Student: The site has a phenylalanine on one of its strands, among valines and other greasy side chains. It belongs to our target, a DUF6916 domain-containing protein from Actinomycetota.

The target sequence is: MDLATATAESFAPLVGEQLALRAPTGEAFDAVLVDVTQGPPGAGRDQFALLFVGGPTPPARQGVFEVAHPSLGRLEIFLVPLGPDGRGERYEAVFG

The starting binder, an 83-residue minibinder, is: QVEFDVALSEDGVNVRQTGPAGRLNINAMLAAAFEALEAAAAEGERYEPPSDEEIRRMIEAFRQRRFDSDGNVTLQIPARRLQ

In silico complex, binder last:
Amino acid sequence: MDLATATAESFAPLVGEQLALRAPTGEAFDAVLVDVTQGPPGAGRDQFALLFVGGPTPPARQGVFEVAHPSLGRLEIFLVPLGPDGRGERYEAVFG
Amino acid sequence: QVEFDVALSEDGVNVRQTGPAGRLNINAMLAAAFEALEAAAAEGERYEPPSDEEIRRMIEAFRQRRFDSDGNVTLQIPARRLQ
Repeated sequence: MDLATATAESFAPLVGEQLALRAPTGEAFDAVLVDVTQGPPGAGRDQFALLFVGGPTPPARQGVFEVAHPSLGRLEIFLVPLGPDGRGERYEAVFG
Repeated sequence: QVEFDVALSEDGVNVRQTGPAGRLNINAMLAAAFEALEAAAAEGERYEPPSDEEIRRMIEAFRQRRFDSDGNVTLQIPARRLQ
């Protein structure tokens, strides 16, 4: 997959699926892609966000993660931890 | 082809991305900035990076997009040089 041309539709089929993540420190863990959202109408043409849930506590620090899935290959994506909710630790990637 | 100009200073990292608006990528700009900070640390230039909360606020502000005088997108990551 080419992140430069990716859209929300590129990731939508993977909602609910487990992906392999590797934190900037090298720590590896699985997380689930739980949501794909698009930016506000008329504001950003290609804005979308990915929400991942999983991984150890305390969360990994923000930075460039390796994100892997058979449908995507291996990607390098900037993730920001958002803190946990009832499902576990959360990470967000914003594009656009 | 998309290019990033990355510059480190006492106050942080400036990332400049050129290209048509449909090819802009805030995620790649953040990645480039943080990779530059890691490279600087490996060379002995340590920086205090922004907190997770600061980055989240910057992402929200970026949705209004900022362009330089040439129509390019710029991102300034505050990061104070240590020592």

How do they meet?

Tutor: That phenylalanine is target F78. The binder's first helix lies against it and target V64, V94 and F95, while the second reaches along target Q62 and V80 to L82. Every structure and outcome here is a computed prediction, with no experiment behind it.

Student: The first round is N27L/R65I. Binder N27, in the first helix, hydrogen-bonds to the backbone of target F78 and V94 and packs against F78 and F95. Binder R65, in a loop, grazes target Q47 and G96.

Tutor: This comes out far behind the start in the prediction, with no reliable pose. Leucine cannot make those side-chain hydrogen bonds, a likely cause, though R65I may contribute.

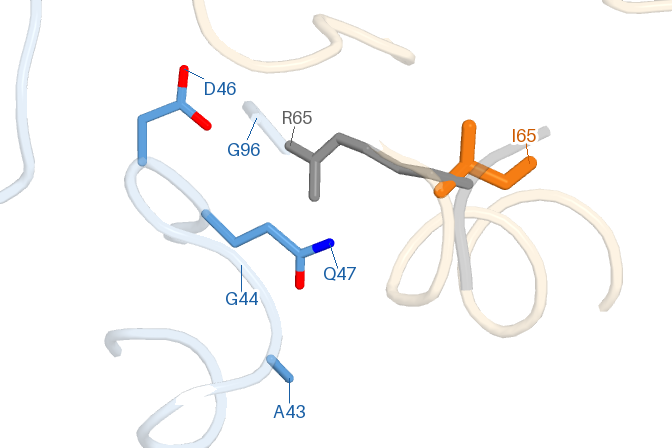
R65I near target D46, Q47 and G96, with the variant overlaid on the earlier pose, the old side chain gray, the new one orange and target residues blue. Only one of the repeated predictions is pictured each time, with dashes for its possible hydrogen bonds; the description keeps to bonds found in a majority of the models.

Student: What about N27S/R63Q? The same asparagine changes, along with binder R63, which brushes target Q47 from the second helix.

Tutor: The prediction puts it far behind, and the binder's placement is uncertain. Serine can hydrogen-bond, but is probably too short to bridge both target strands.

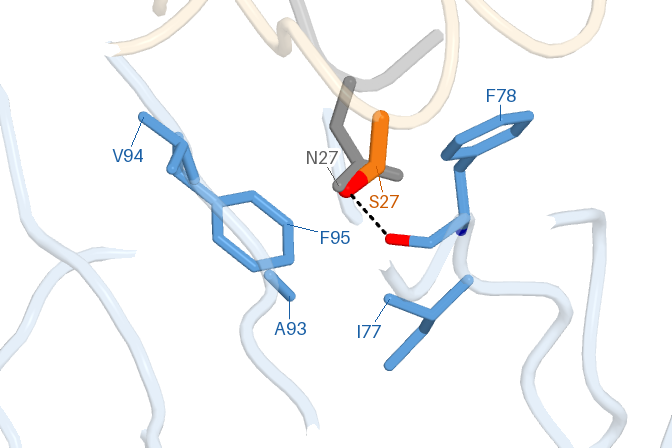
N27S beside target F78, V94 and F95.

Student: Next is I26N/D52W. Binder I26, in the first helix, rests on target V94 and F95, and its backbone bonds to that of target G96. Binder D52, in the second, touches target Q62 and P81.

Tutor: It falls far behind, without a dependable predicted pose. Either a polar group on a greasy patch or a bulky tryptophan in a small space could be responsible.

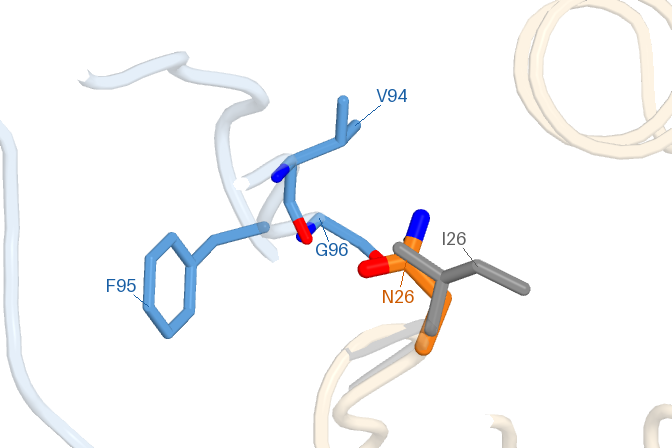
I26N with target V94, F95 and G96.

Student: And L30I/E35A, both in the first helix? Binder L30 leans on target F78, while binder E35 touches target V64 and sits near the like-charged target E76.

Tutor: It comes out about level, so we keep the start. Binder I30 still meets target F78, though binder I55 no longer does, and A35 has no steady contact. Isoleucine seems a fair substitute, and removing the charge brings no evident gain in this pairing.

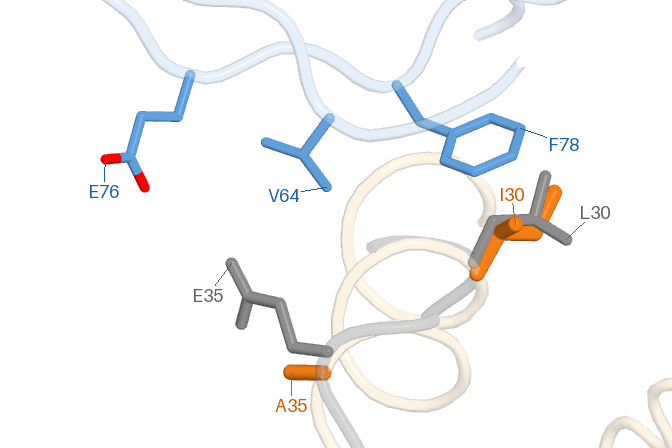
L30I and E35A with target V64, E76 and F78.

Student: How does A31I/D52P fare? Binder A31, in the first helix, hardly reaches target V64 and F78, and binder D52 lies against target Q62 and P81.

Tutor: It comes out ahead in the prediction and becomes the current lead. Binder I31 packs against target V64, I77 and F78, plausibly filling space that alanine leaves empty. Binder P52 keeps the aspartate's contacts, and proline often suits a helix's start. Either could help, despite lost hydrogen bonds from binder S51 and R56 and lost packing of binder I55 on target F78.

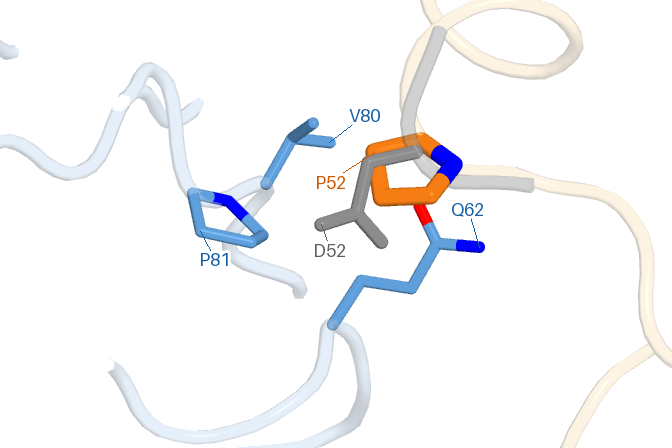
D52P beside target Q62, V80 and P81.

Student: On that lead, what does L30R/E35A do? Binder L30 sits on target F78, and binder E35 remains near target E76.

Tutor: The pair lands far behind. Binder R30 still touches target F78, but binder P52 loses its contacts and I31 leaves target I77. New contacts, including a salt bridge from binder R63 to target E92, do not compensate. Since E35A was tolerated alongside L30I, the likelier culprit is a charge placed on the aromatic ring.

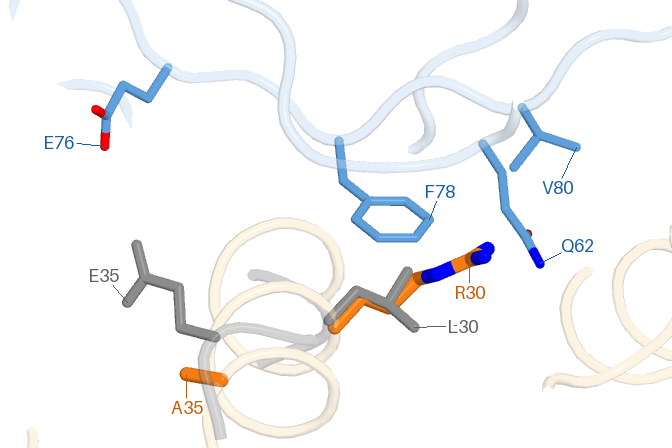
L30R and E35A with target Q62, E76, F78 and V80.

Student: Then I31Q/S51H. Binder I31 covers target V64, I77 and F78, and binder S51, in a loop, skims target Q62.

Tutor: That comes out behind the current lead. Binder Q31 keeps target V64 and bonds to the backbone of target E76, but no longer packs on I77 or F78. Binder H51 remains peripheral, so I suspect the lost greasy packing outweighs the new bond.

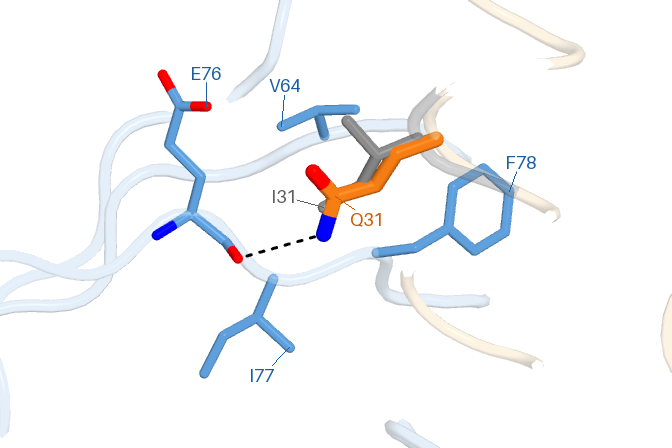
I31Q among target V64, E76, I77 and F78.

Student: What of N25D/N27Q? Binder N25, in a loop, lightly touches target L3, A4, R45, F95 and G96, while binder N27 bridges the backbones of target F78 and V94.

Tutor: In the prediction it falls behind. Binder Q27 keeps both bonds and D25 gains a salt bridge to target R45, while binder I31 loses target I77. The contacts explain little here, though the longer glutamine may nudge the helix.

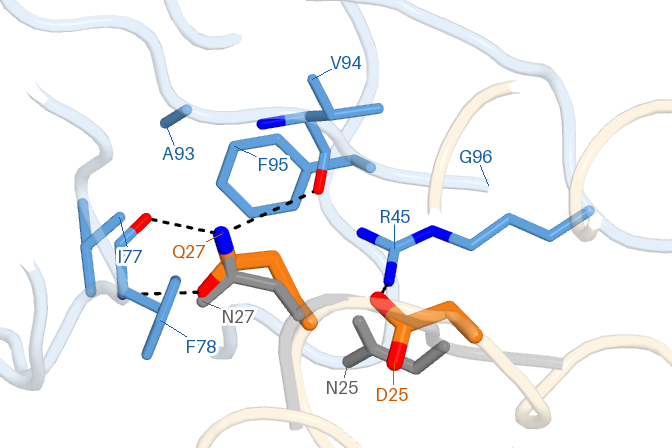
N27Q and N25D with target R45, F78, V94 and F95.

Student: And R23K/N27D? Binder R23, in a loop, just reaches target D46, and binder N27 holds its two backbone bonds.

Tutor: This too comes out behind. Binder D27 keeps the bond to target F78 and packing on F95, but loses the bond to V94 and packing on F78. Binder K23 only brushes target G44 and R45. Aspartate accepts hydrogen bonds but normally cannot donate them, whereas an amide does both, which may explain the loss.

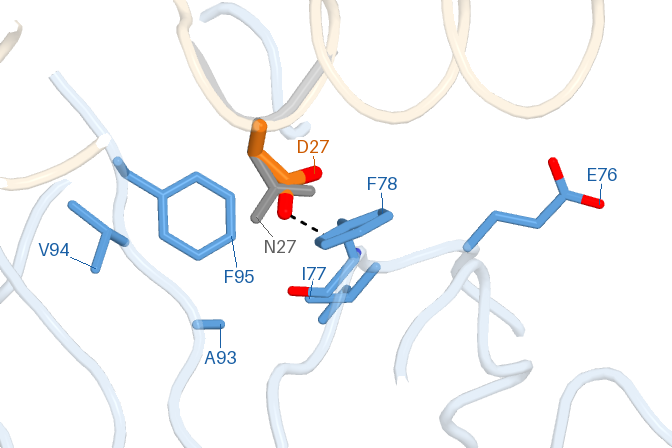
N27D with target F78, V94 and F95.

Student: Take L30H/I55N. Binder L30 contacts target F78, and binder I55, in the second helix, contacts target Q62.

Tutor: It ends up far behind. Binder H30 stays on target F78, while N55 moves to target V80 and bonds to the P81 backbone. Binder I26 and N27 lose their bonds to target G96 and V94, respectively. Making both positions more polar seems to unsettle the first helix, but I cannot divide the blame.

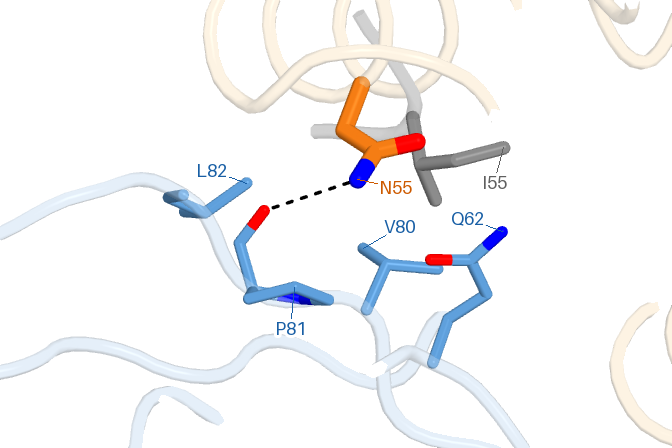
I55N near target Q62, V80 and P81, with the old binder overlaid on the new pose.

Student: What happens with N27M/I55S, replacing the binder's bridging asparagine and its isoleucine on target Q62?

Tutor: The prediction leaves it far behind, with no trustworthy pose. Methionine has no amide for the target backbone, and serine offers little greasy surface, so both could hurt.

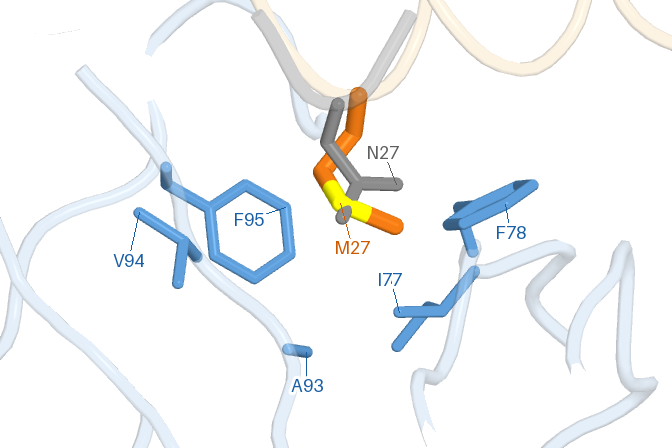
N27M near target F78, V94 and F95, with the variant overlaid on the earlier pose.

Student: Now F34I/R63S. Binder F34, in the first helix, spans target Q62 and F78, and binder R63 rests on target Q47.

Tutor: It comes out behind. Binder I34 keeps target F78 but loses Q62, and binder S63 gives up target Q47 while its backbone bonds to target R45. Both side chains shrink, so reduced coverage is a reasonable guess.

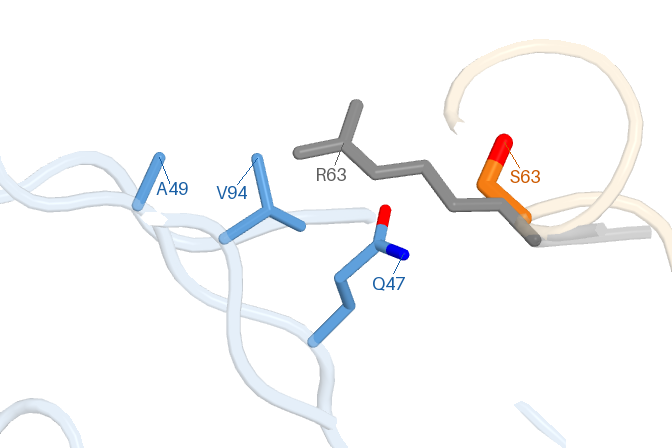
R63S with target Q47, A49 and V94.

Student: What about R23L/L24M, in the loop before the first helix? Binder R23 grazes target D46, and binder L24 grazes target R45 and G96.

Tutor: The result is roughly a tie, and the current lead stays. Binder L23 skims target A4 and T5, M24 skims target A43, R45 and G96, and binder R63 gains target V94. The loop contacts are light before and after, probably why little changes.

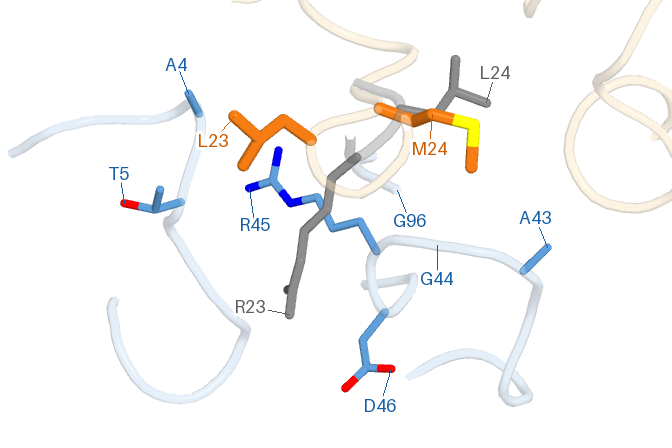
R23L and L24M near target A4, T5, R45, D46 and G96.

Student: And A21P/I55M? Binder A21, in a loop, has no steady target contact, and binder I55 lies on target Q62.

Tutor: This comes out ahead in the prediction and becomes the current lead. Binder M55 touches both target Q62 and F78, presumably through its longer, flexible chain. Binder P21 makes no steady contact but may stiffen the loop: binder R23 now bonds to the backbone of target A4 and A6, and L24 packs on target G96. Binder I26 loses its backbone bond to G96. Neither mutation can take sole credit.

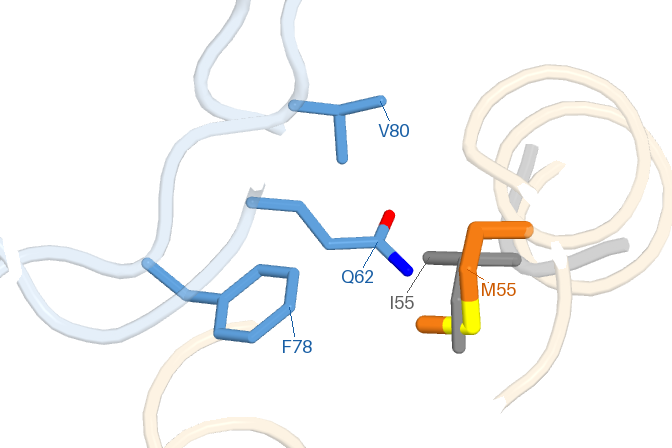
I55M with target Q62, F78 and V80.

Student: From there, how does I31W/I59V do? Binder I31 now touches target V64, E76, I77 and F78, and binder I59, in the second helix, touches target V94.

Tutor: It drops far behind, and the pose shifts. Binder W31 keeps only target V64 and E76, while V59 stays on target V94. Binder I26 regains its backbone bond, but R23 loses its bonds to target A4 and A6. Tryptophan is probably too large here, though the smaller valine may also cost something.

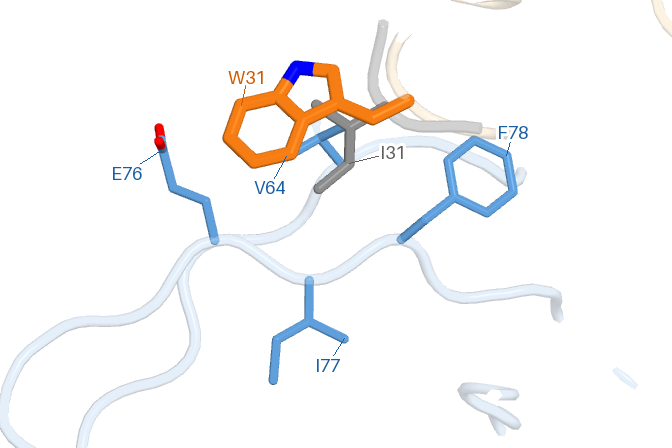
I31W with target V64, E76, I77 and F78.

Student: What about E38D/F67R? Neither binder E38, in the first helix, nor binder F67, in a loop, steadily touches the target.

Tutor: It comes out behind. The new residues make no steady contact either, yet binder R23 loses packing on target A4, and binder L24 and I26 lose it on target G96. The cause is unclear, perhaps a change in the binder's own shape.

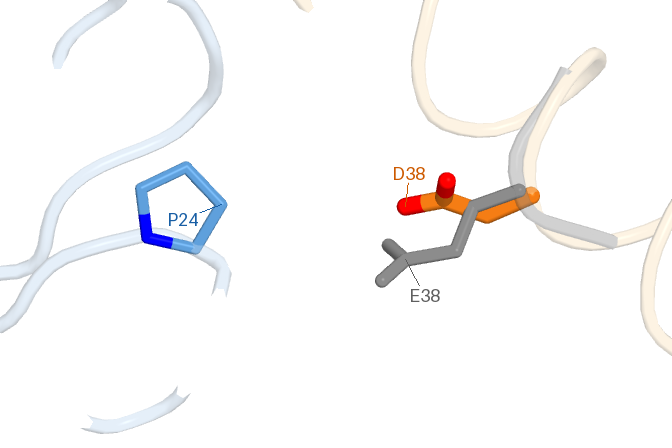
E38D with target P24.

Student: So which design is best overall?

Tutor: The one carrying A21P/A31I/D52P/I55M, which comes out far ahead of the start in the prediction, with a confidently modelled interface.

Its sequence is: QVEFDVALSEDGVNVRQTGPPGRLNINAMLIAAFEALEAAAAEGERYEPPSPEEMRRMIEAFRQRRFDSDGNVTLQIPARRLQ

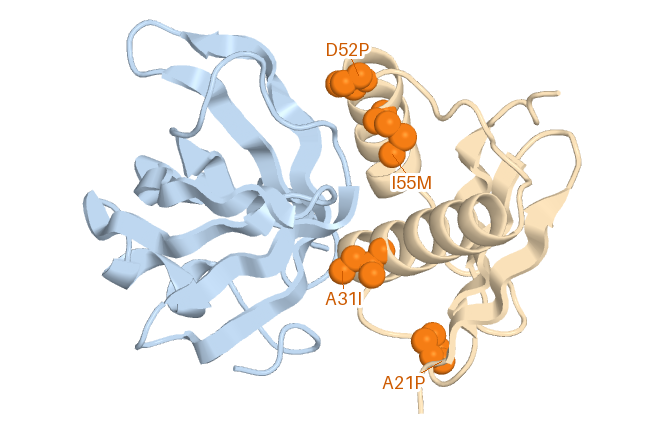
The final complex, with the target pale blue, the binder pale orange and side chains that differ from the start as orange spheres.

Student: What does this target want from a binder?

Tutor: The predictions favor asparagine at binder 27, bridging the backbones of target F78 and V94. Every variant replacing it falls behind, though each carries another mutation. They also favor greasy side chains around target F78: leucine or isoleucine at binder 30, isoleucine at 31, phenylalanine at 34 and methionine at 55.

At the edges, the favored design has binder I26 on target G96, I59 on V94, R56 on V80 and L82, and arginines at 23 and 63 bonding to target backbone, with prolines at binder 21 and 52. The predictions argue against charged or polar residues at binder 30, 31 and 55, against tryptophan at 31, and against giving up that packing for an extra hydrogen bond.